# Mutating a helical minibinder against a PAAR domain protein

The target was a PAAR domain-containing protein from Comamonadaceae, and the sequence used may represent one domain of it.

Target sequence: MRDADNRRVVRLGDPTDHHGNVITALDFIVQGIAVAAEDCMTWFPKCKGSFRILTLRVGRKHMGKTIAYEGDLTECGARLISTLRA

The site spanned strands and neighbouring loops, with exposed backbone, hydrophobic side chains and several arginines. An 83-residue minibinder met it mainly through helices 3 and 4.

Starting binder sequence: SFIAEAEEFMGESTTMENLEQNFKELESFVKKYGLSKRFKLMLESAKSLYEVAKGNPILEKAAIASMKGLKEALVEELEARES

Computed backbone of the complex, before any changes:
Amino acid sequence: MRDADNRRVVRLGDPTDHHGNVITALDFIVQGIAVAAEDCMTWFPKCKGSFRILTLRVGRKHMGKTIAYEGDLTECGARLISTLRA
Amino acid sequence: SFIAEAEEFMGESTTMENLEQNFKELESFVKKYGLSKRFKLMLESAKSLYEVAKGNPILEKAAIASMKGLKEALVEELEARES
Repeated sequence: MRDADNRRVVRLGDPTDHHGNVITALDFIVQGIAVAAEDCMTWFPKCKGSFRILTLRVGRKHMGKTIAYEGDLTECGARLISTLRA
Repeated sequence: SFIAEAEEFMGESTTMENLEQNFKELESFVKKYGLSKRFKLMLESAKSLYEVAKGNPILEKAAIASMKGLKEALVEELEARES
């Protein structure tokens, strides 16, 4: 699953470029793993903090939440990385 | 072949009980095939999550999902080398 800019969807457990990981997700499954969206949480062991996913653009929604894609930011400025296989 | 080896590894169960072994196997692939900086970053993030996940159901679920995603990324990276 990809958006209009060909960005891969972000899922539960996907990493960030700040050594964080997505730790909450919606009930929507893509290739066996739950999809992340705005306001889902990431966790960063170095700062022992949780930060919400922010979506960069208006896009596809699930239950009122905009789906997160690779390159979207968290509150702390980390960028999400997608492990989704092409 | 290395792709068949990676696909067999991807087909193994992904549970909290076997995550440490899964990480050892991933590190073996990194050492043997010299995987990308992007993959190594993803591996380090997953290890950091695993280190704190035991006993927390939310973090355990995320750690398992993170390993499943790494297995998919491994196969994709090795397939790209054959193309």

All structures and binding changes were computed rather than measured, with each outcome reflecting how a prediction model rated the mutant's interface. Each mutation was made on the current lead, initially the starting binder.

## 1. E44H

Binder Glu44, on helix 3, only grazed target His19. Under E44H, predicted affinity held steady. The histidine rested against His19, while binder Glu72 lost its hydrogen bond to the backbone of target Arg85, so gain and loss may have cancelled. The mutation was not kept.

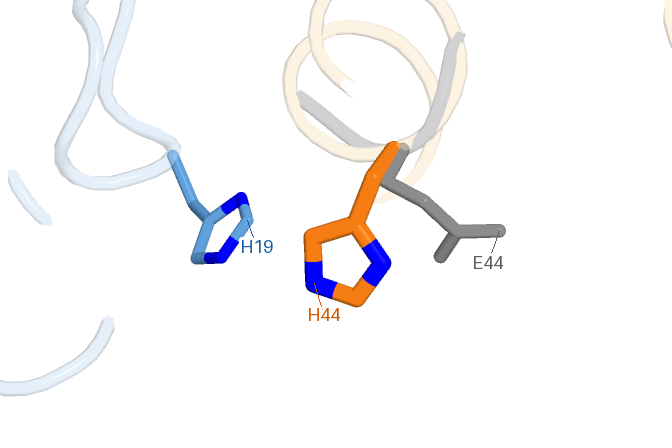
E44H beside target His19, with the old side chain in gray, the new one in orange and the target residue in blue. In every panel, a dashed line is a polar contact in that particular model; the description keeps to bonds found in a majority of the models.

## 2. S66Q

Binder Ser66, on helix 4, hydrogen-bonded to the target's Gly13 backbone and to Asn21. Modelled binding deteriorated sharply after S66Q. Glutamine kept the Asn21 bond but lost the backbone one, and binder Arg38 came close to the like-charged target Arg8. The longer polar side chain may have disturbed how the helices sat.

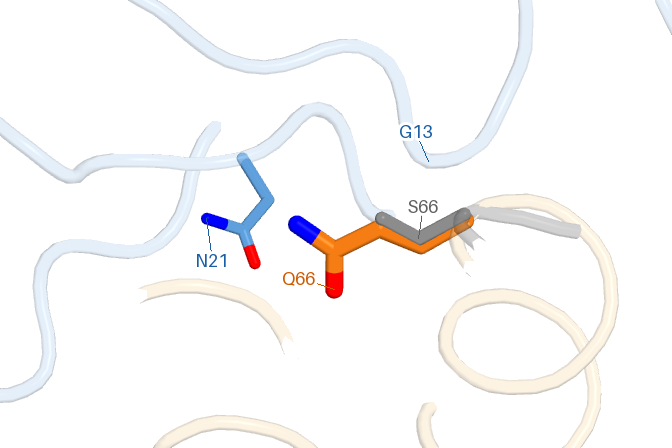
S66Q with target Gly13 and Asn21.

## 3. L70D

Binder Leu70, on helix 4, made marginal contact with target Thr83. Following L70D, predicted binding was essentially unaltered. Aspartate was equally peripheral, and binder Met42 traded target Ile81 for Thr83. The position probably lay far enough out to tolerate a charge. The lead was unchanged.

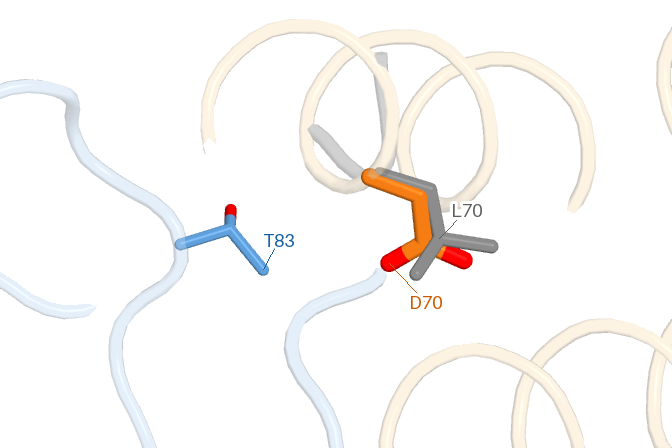
L70D with target Thr83.

## 4. E7W

Binder Glu7, on helix 1, scarcely reached target Arg85. With E7W in place, the binder was predicted to match the current lead. The tryptophan and binder Glu72 both lay against Arg85. Aromatic rings often pair well with arginine, but this contact apparently added little, and Glu7 stayed.

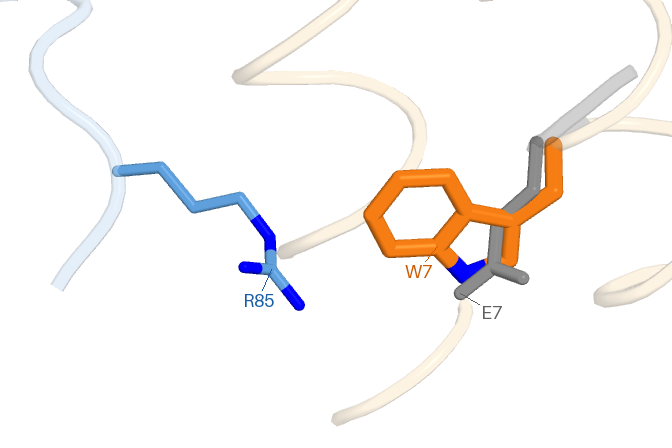
E7W with target Arg85.

## 5. L41V

Binder Leu41, on helix 3, leaned on target Asp17. Next to the current lead, the L41V mutant was predicted to bind equally well. The shorter valine only skimmed target Thr16, Asp17, His19 and Ile81, suggesting that leucine's contact with a charged residue had been worth little. Leu41 was retained.

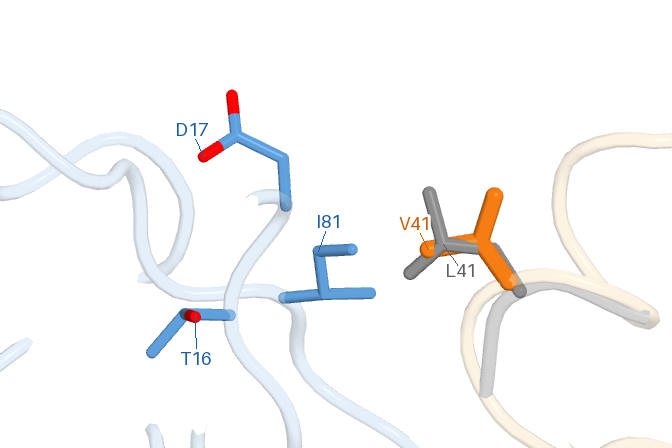
L41V with target Thr16, Asp17 and Ile81.

## 6. M42W

Binder Met42, on helix 3, sat against target Pro15 and Ile81. Under M42W, computed affinity stayed level. Tryptophan kept both contacts and reached target Thr83, but binder Arg38 lost its salt bridge to target Glu70 and its bond to the target's Ser82 backbone. Those losses may have offset the broader packing, and the mutant was set aside.

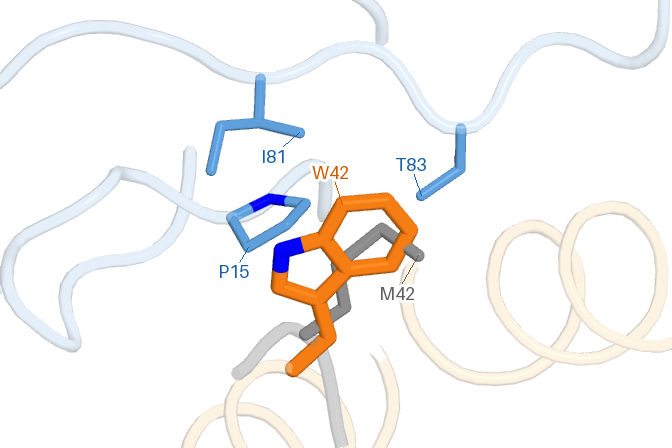
M42W with target Pro15, Ile81 and Thr83.

## 7. V52S

Binder Val52, on helix 3, lightly brushed target Trp43. Predicted binding improved after V52S, and this mutant became the current lead. Serine itself only grazed target Trp43 and Pro45, but binder Ser45 left target Pro15 and gained hydrogen bonds to the target's His19 backbone and Asn21. A smaller, polar residue at the rim may have let the helix settle differently.

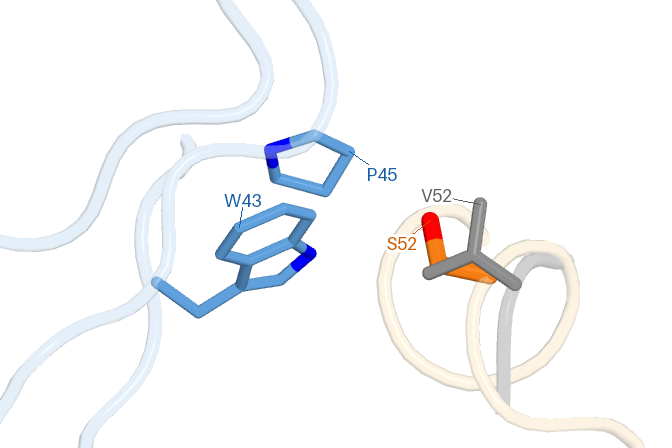
V52S with target Trp43 and Pro45.

## 8. K61I

Binder Lys61, on helix 4, lay along target Leu12. Following K61I, modelled binding was effectively unchanged. Isoleucine hardly reached Leu12, so its hydrophobicity probably went unused. The mutation was not carried forward.

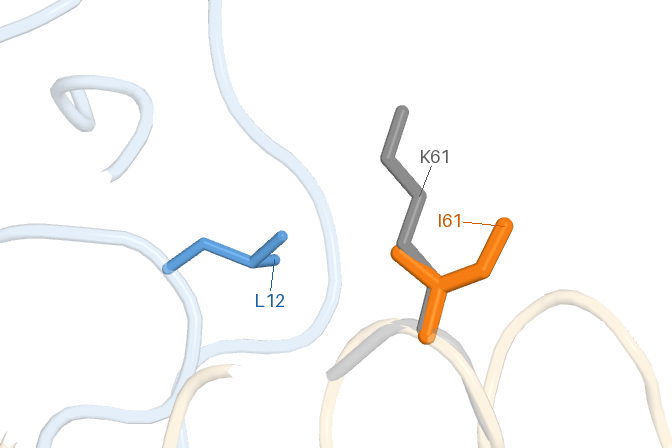
K61I with target Leu12.

## 9. M42L

In the current lead, binder Met42 still touched target Pro15 and Ile81. With M42L in place, the binder was predicted to underperform that lead. Leucine kept both contacts, while binder Ser45 lost its packing on target His19 and its bond to the target's Gly20 backbone. Since the larger tryptophan had been tolerated, leucine's shape was a likelier cause than bulk.

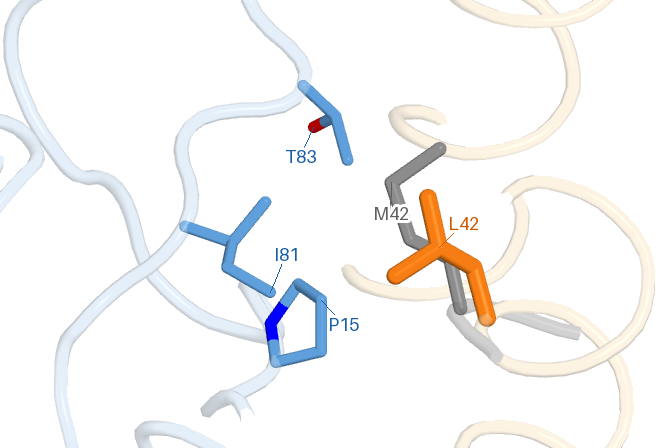
M42L with target Pro15, Ile81 and Thr83.

## 10. A62I

Binder Ala62, on helix 4, rested on target Ile23. Next to the current lead, the A62I mutant was predicted to bind far worse. Isoleucine contacted target Leu12 and Ile23, but binder Leu59 came away from target Ile23 and Trp43, and binder Arg38 approached target Arg8. The branched side chain probably acted as a wedge where a methyl group had fitted.

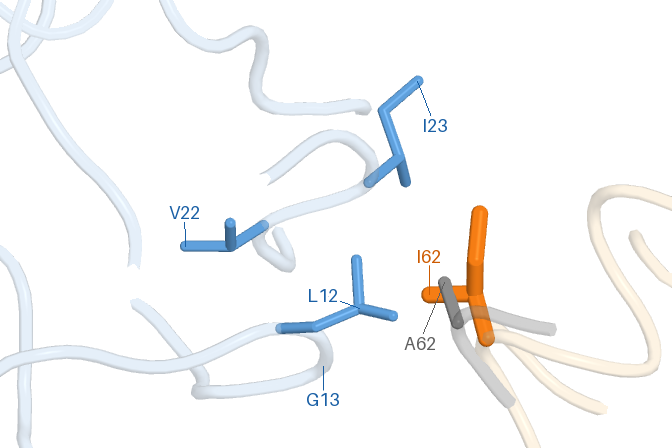
A62I with target Leu12, Gly13, Val22 and Ile23.

## 11. G69E

Binder Gly69, on helix 4, made faint contact with target Arg11, Ile33 and Thr83. Under G69E, predicted affinity fell steeply. Glutamate hydrogen-bonded to target Thr83 and the backbone of target Asp14, but placed its negative charge beside that aspartate. Binder Met42 also lost target Pro15 and Ile81. Crowding and repulsion likely outweighed the new bonds.

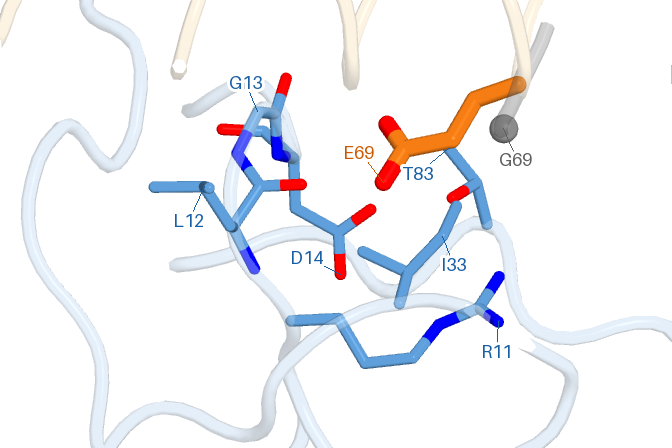
G69E with target Gly13, Asp14, Ile33 and Thr83.

## 12. A46S

Binder Ala46, on helix 3, just reached target Asn21. Computed binding remained comparable after A46S. Serine made the same slight contact, and its hydroxyl apparently found no partner on the target. Ala46 stayed.

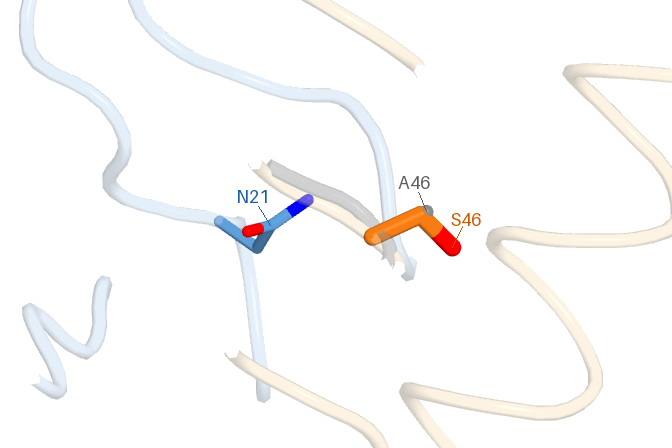
A46S with target Asn21.

## 13. E76R

Binder Glu76, on helix 4, formed a salt bridge with target Arg8 and a hydrogen bond to the backbone of target Ala86. Following E76R, predicted binding was enhanced, making this mutant the current lead. Arginine lay against target Arg8 and Arg85 and bonded to the backbone of target Ser82 and Leu84, while binder Ala73 gained contact with target Thr83.

Arginine's long reach and multiple donors suit exposed backbone carbonyls. That probably outweighed both the like charge of Arg8 and the loss of binder Arg38's bonds to target Glu70 and Ser82.

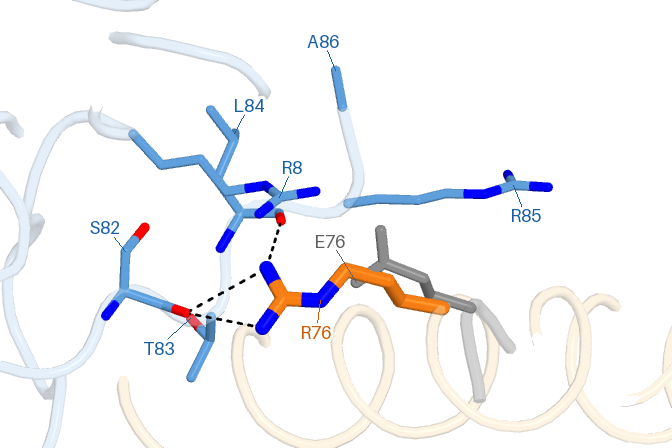
E76R with target Arg8, Ser82, Leu84, Arg85 and Ala86.

## 14. S48G

Binder Ser48, on helix 3, sat against target Pro45. With S48G in place, the binder was expected to match the current lead. Glycine gave up most of that contact, while binder Ser66 gained a hydrogen bond to target Asn21. The side chain seemed dispensable, though the lead kept it.

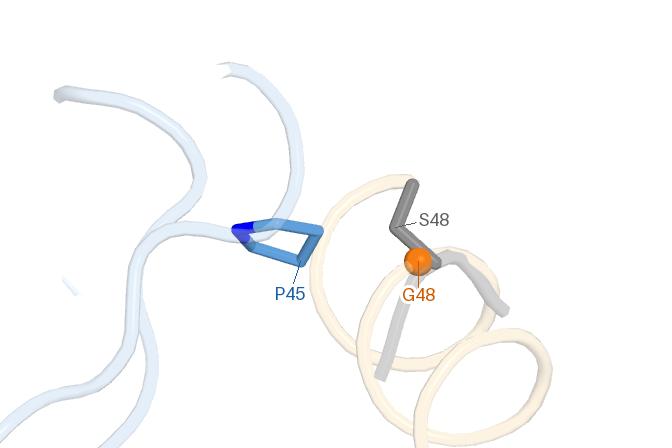
S48G with target Pro45.

## 15. S45G

Binder Ser45, on helix 3, hydrogen-bonded to target Asn21 and the backbone of target His19 and Gly20. Next to the current lead, the S45G mutant was predicted to bind about as well. Glycine only skimmed His19 and Asn21. The serine's bonds may have done little more than replace bonds to water, which cast doubt on them as the explanation for V52S. Ser45 was retained.

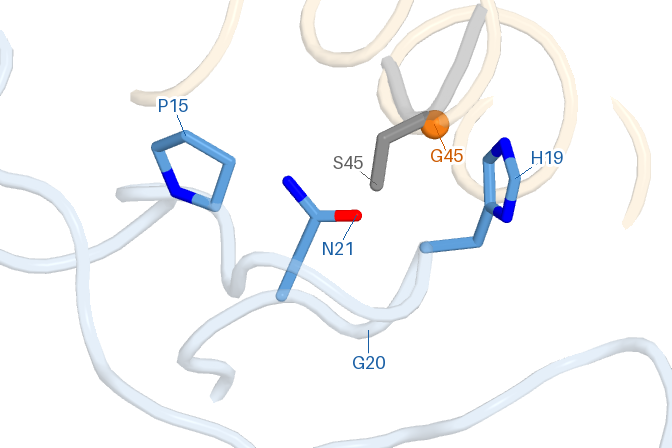
S45G with target Pro15, His19, Gly20 and Asn21.

## 16. I58V

Binder Ile58, on helix 4, grazed target Ile23 and Thr24. Under I58V, modelled affinity held steady. Valine kept only a light touch on Ile23, so the missing methyl group had probably contributed little. The lead was unchanged.

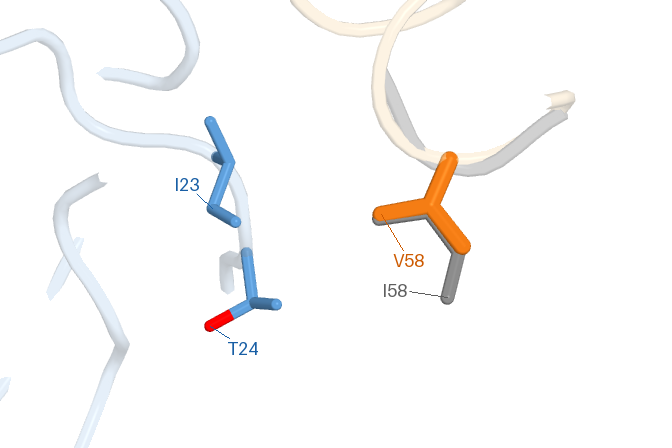
I58V with target Ile23 and Thr24.

## 17. S66L

Binder Ser66 lay against target Gly13 and bonded to its backbone. Predicted binding remained comparable after S66L. Leucine kept the packing without the bond, binder Ile58 gained contact with target Ile23, and binder Ser45 lost its bonds to the target backbone. Neither added size nor the lost Gly13 bond alone therefore seemed to explain S66Q. Glutamine's length or polarity may have mattered, though it was tested on an earlier lead. Ser66 stayed.

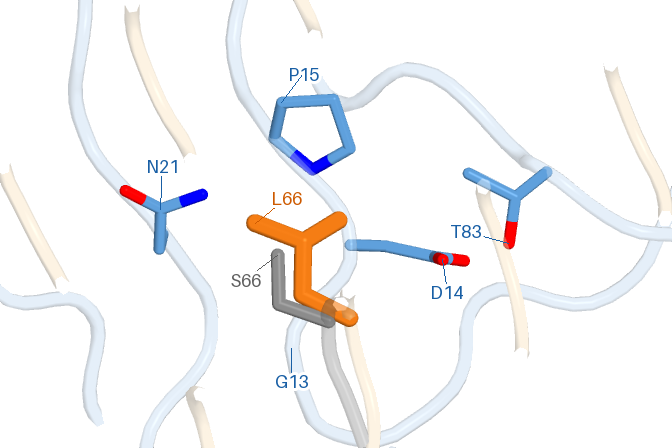
S66L with target Gly13, Asp14, Pro15, Asn21 and Thr83.

## 18. G69N

Binder Gly69 lightly touched target Ile33 and Thr83. Following G69N, computed binding was greatly reduced. Asparagine bonded to the target's Asp14, Thr83 and Leu12 backbone, but binder Glu72 and Arg76 lost their contacts with target Arg85. With a neutral side chain also costly here, lack of room was a better shared explanation than charge.

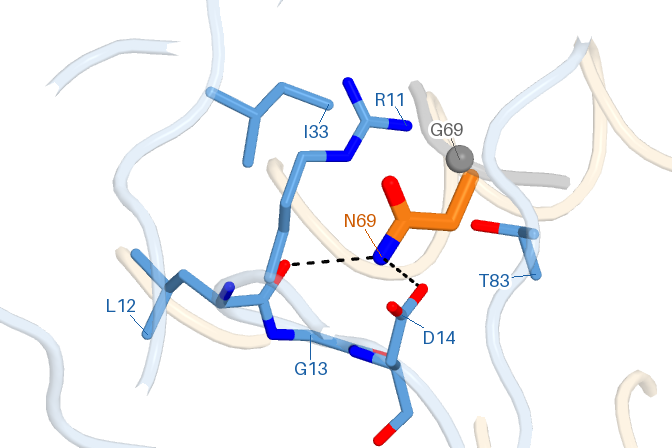
G69N with target Leu12, Asp14, Ile33 and Thr83.

## 19. M42V

Binder Met42 rested on target Pro15. With M42V in place, the binder was predicted to match the current lead. Valine kept that contact. Binder Ser45 lost its hydrogen bonds, while binder Glu44 bonded to target His19 and binder Ala62 met target Leu12. The contacts did not clearly explain why valine and tryptophan were tolerated when leucine was not. Met42 was retained.

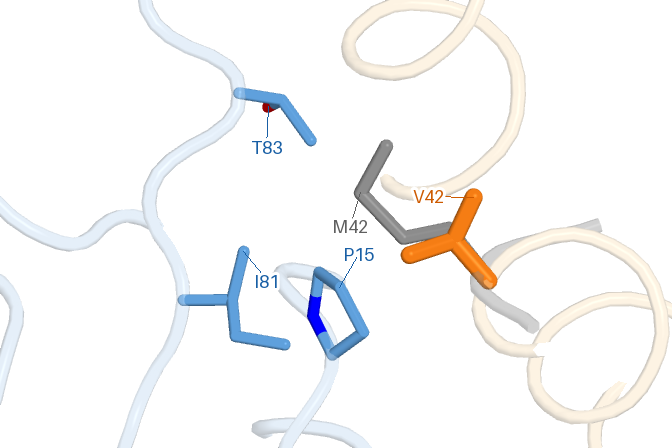
M42V with target Pro15, Ile81 and Thr83.

## The final lead

The best design carried V52S and E76R and was predicted to bind far better than the starting binder.

Final sequence: SFIAEAEEFMGESTTMENLEQNFKELESFVKKYGLSKRFKLMLESAKSLYESAKGNPILEKAAIASMKGLKEALVRELEARES

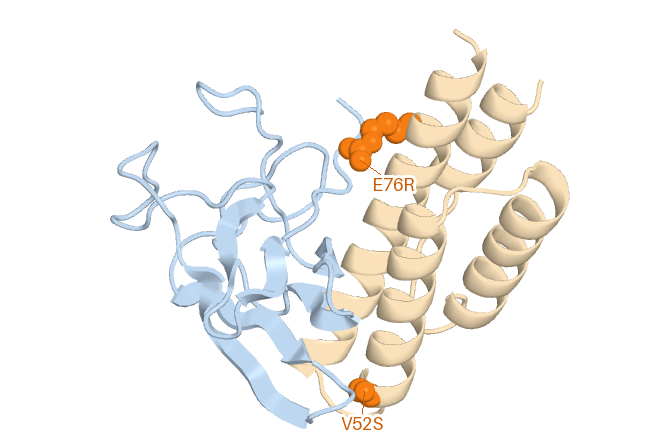
The final complex, with the target in pale blue, the binder in pale orange and the V52S and E76R side chains as orange spheres.

## What this target wants from a binder

The predictions favored a helix 4 that lay close to the target, with glycine at binder position 69 and alanine at 62. Around these, binder Leu59 covered target Ile23 and Trp43, and binder Ala65 met target Leu12. Position 66 accepted serine or leucine.

Further along, the favored design paired binder Glu72 with target Arg11, and binder Glu7 and Glu79 with target Arg85, although Glu7 was replaceable. At binder position 76, an arginine reaching the target backbone was preferred to a salt-bridging glutamate.

Helix 3 was more forgiving. The predictions favored serine over valine at binder position 52 and accepted methionine, valine or tryptophan at 42, against target Pro15. Binder Ser45 and Ser48 could each be replaced by glycine.

The changes to avoid were glutamate or asparagine at 69, isoleucine at 62, glutamine at 66 and, less severely, leucine at 42. Several of these added local contacts yet lowered predicted affinity, so preserving the fit of the whole helix appeared to matter more than enriching one position.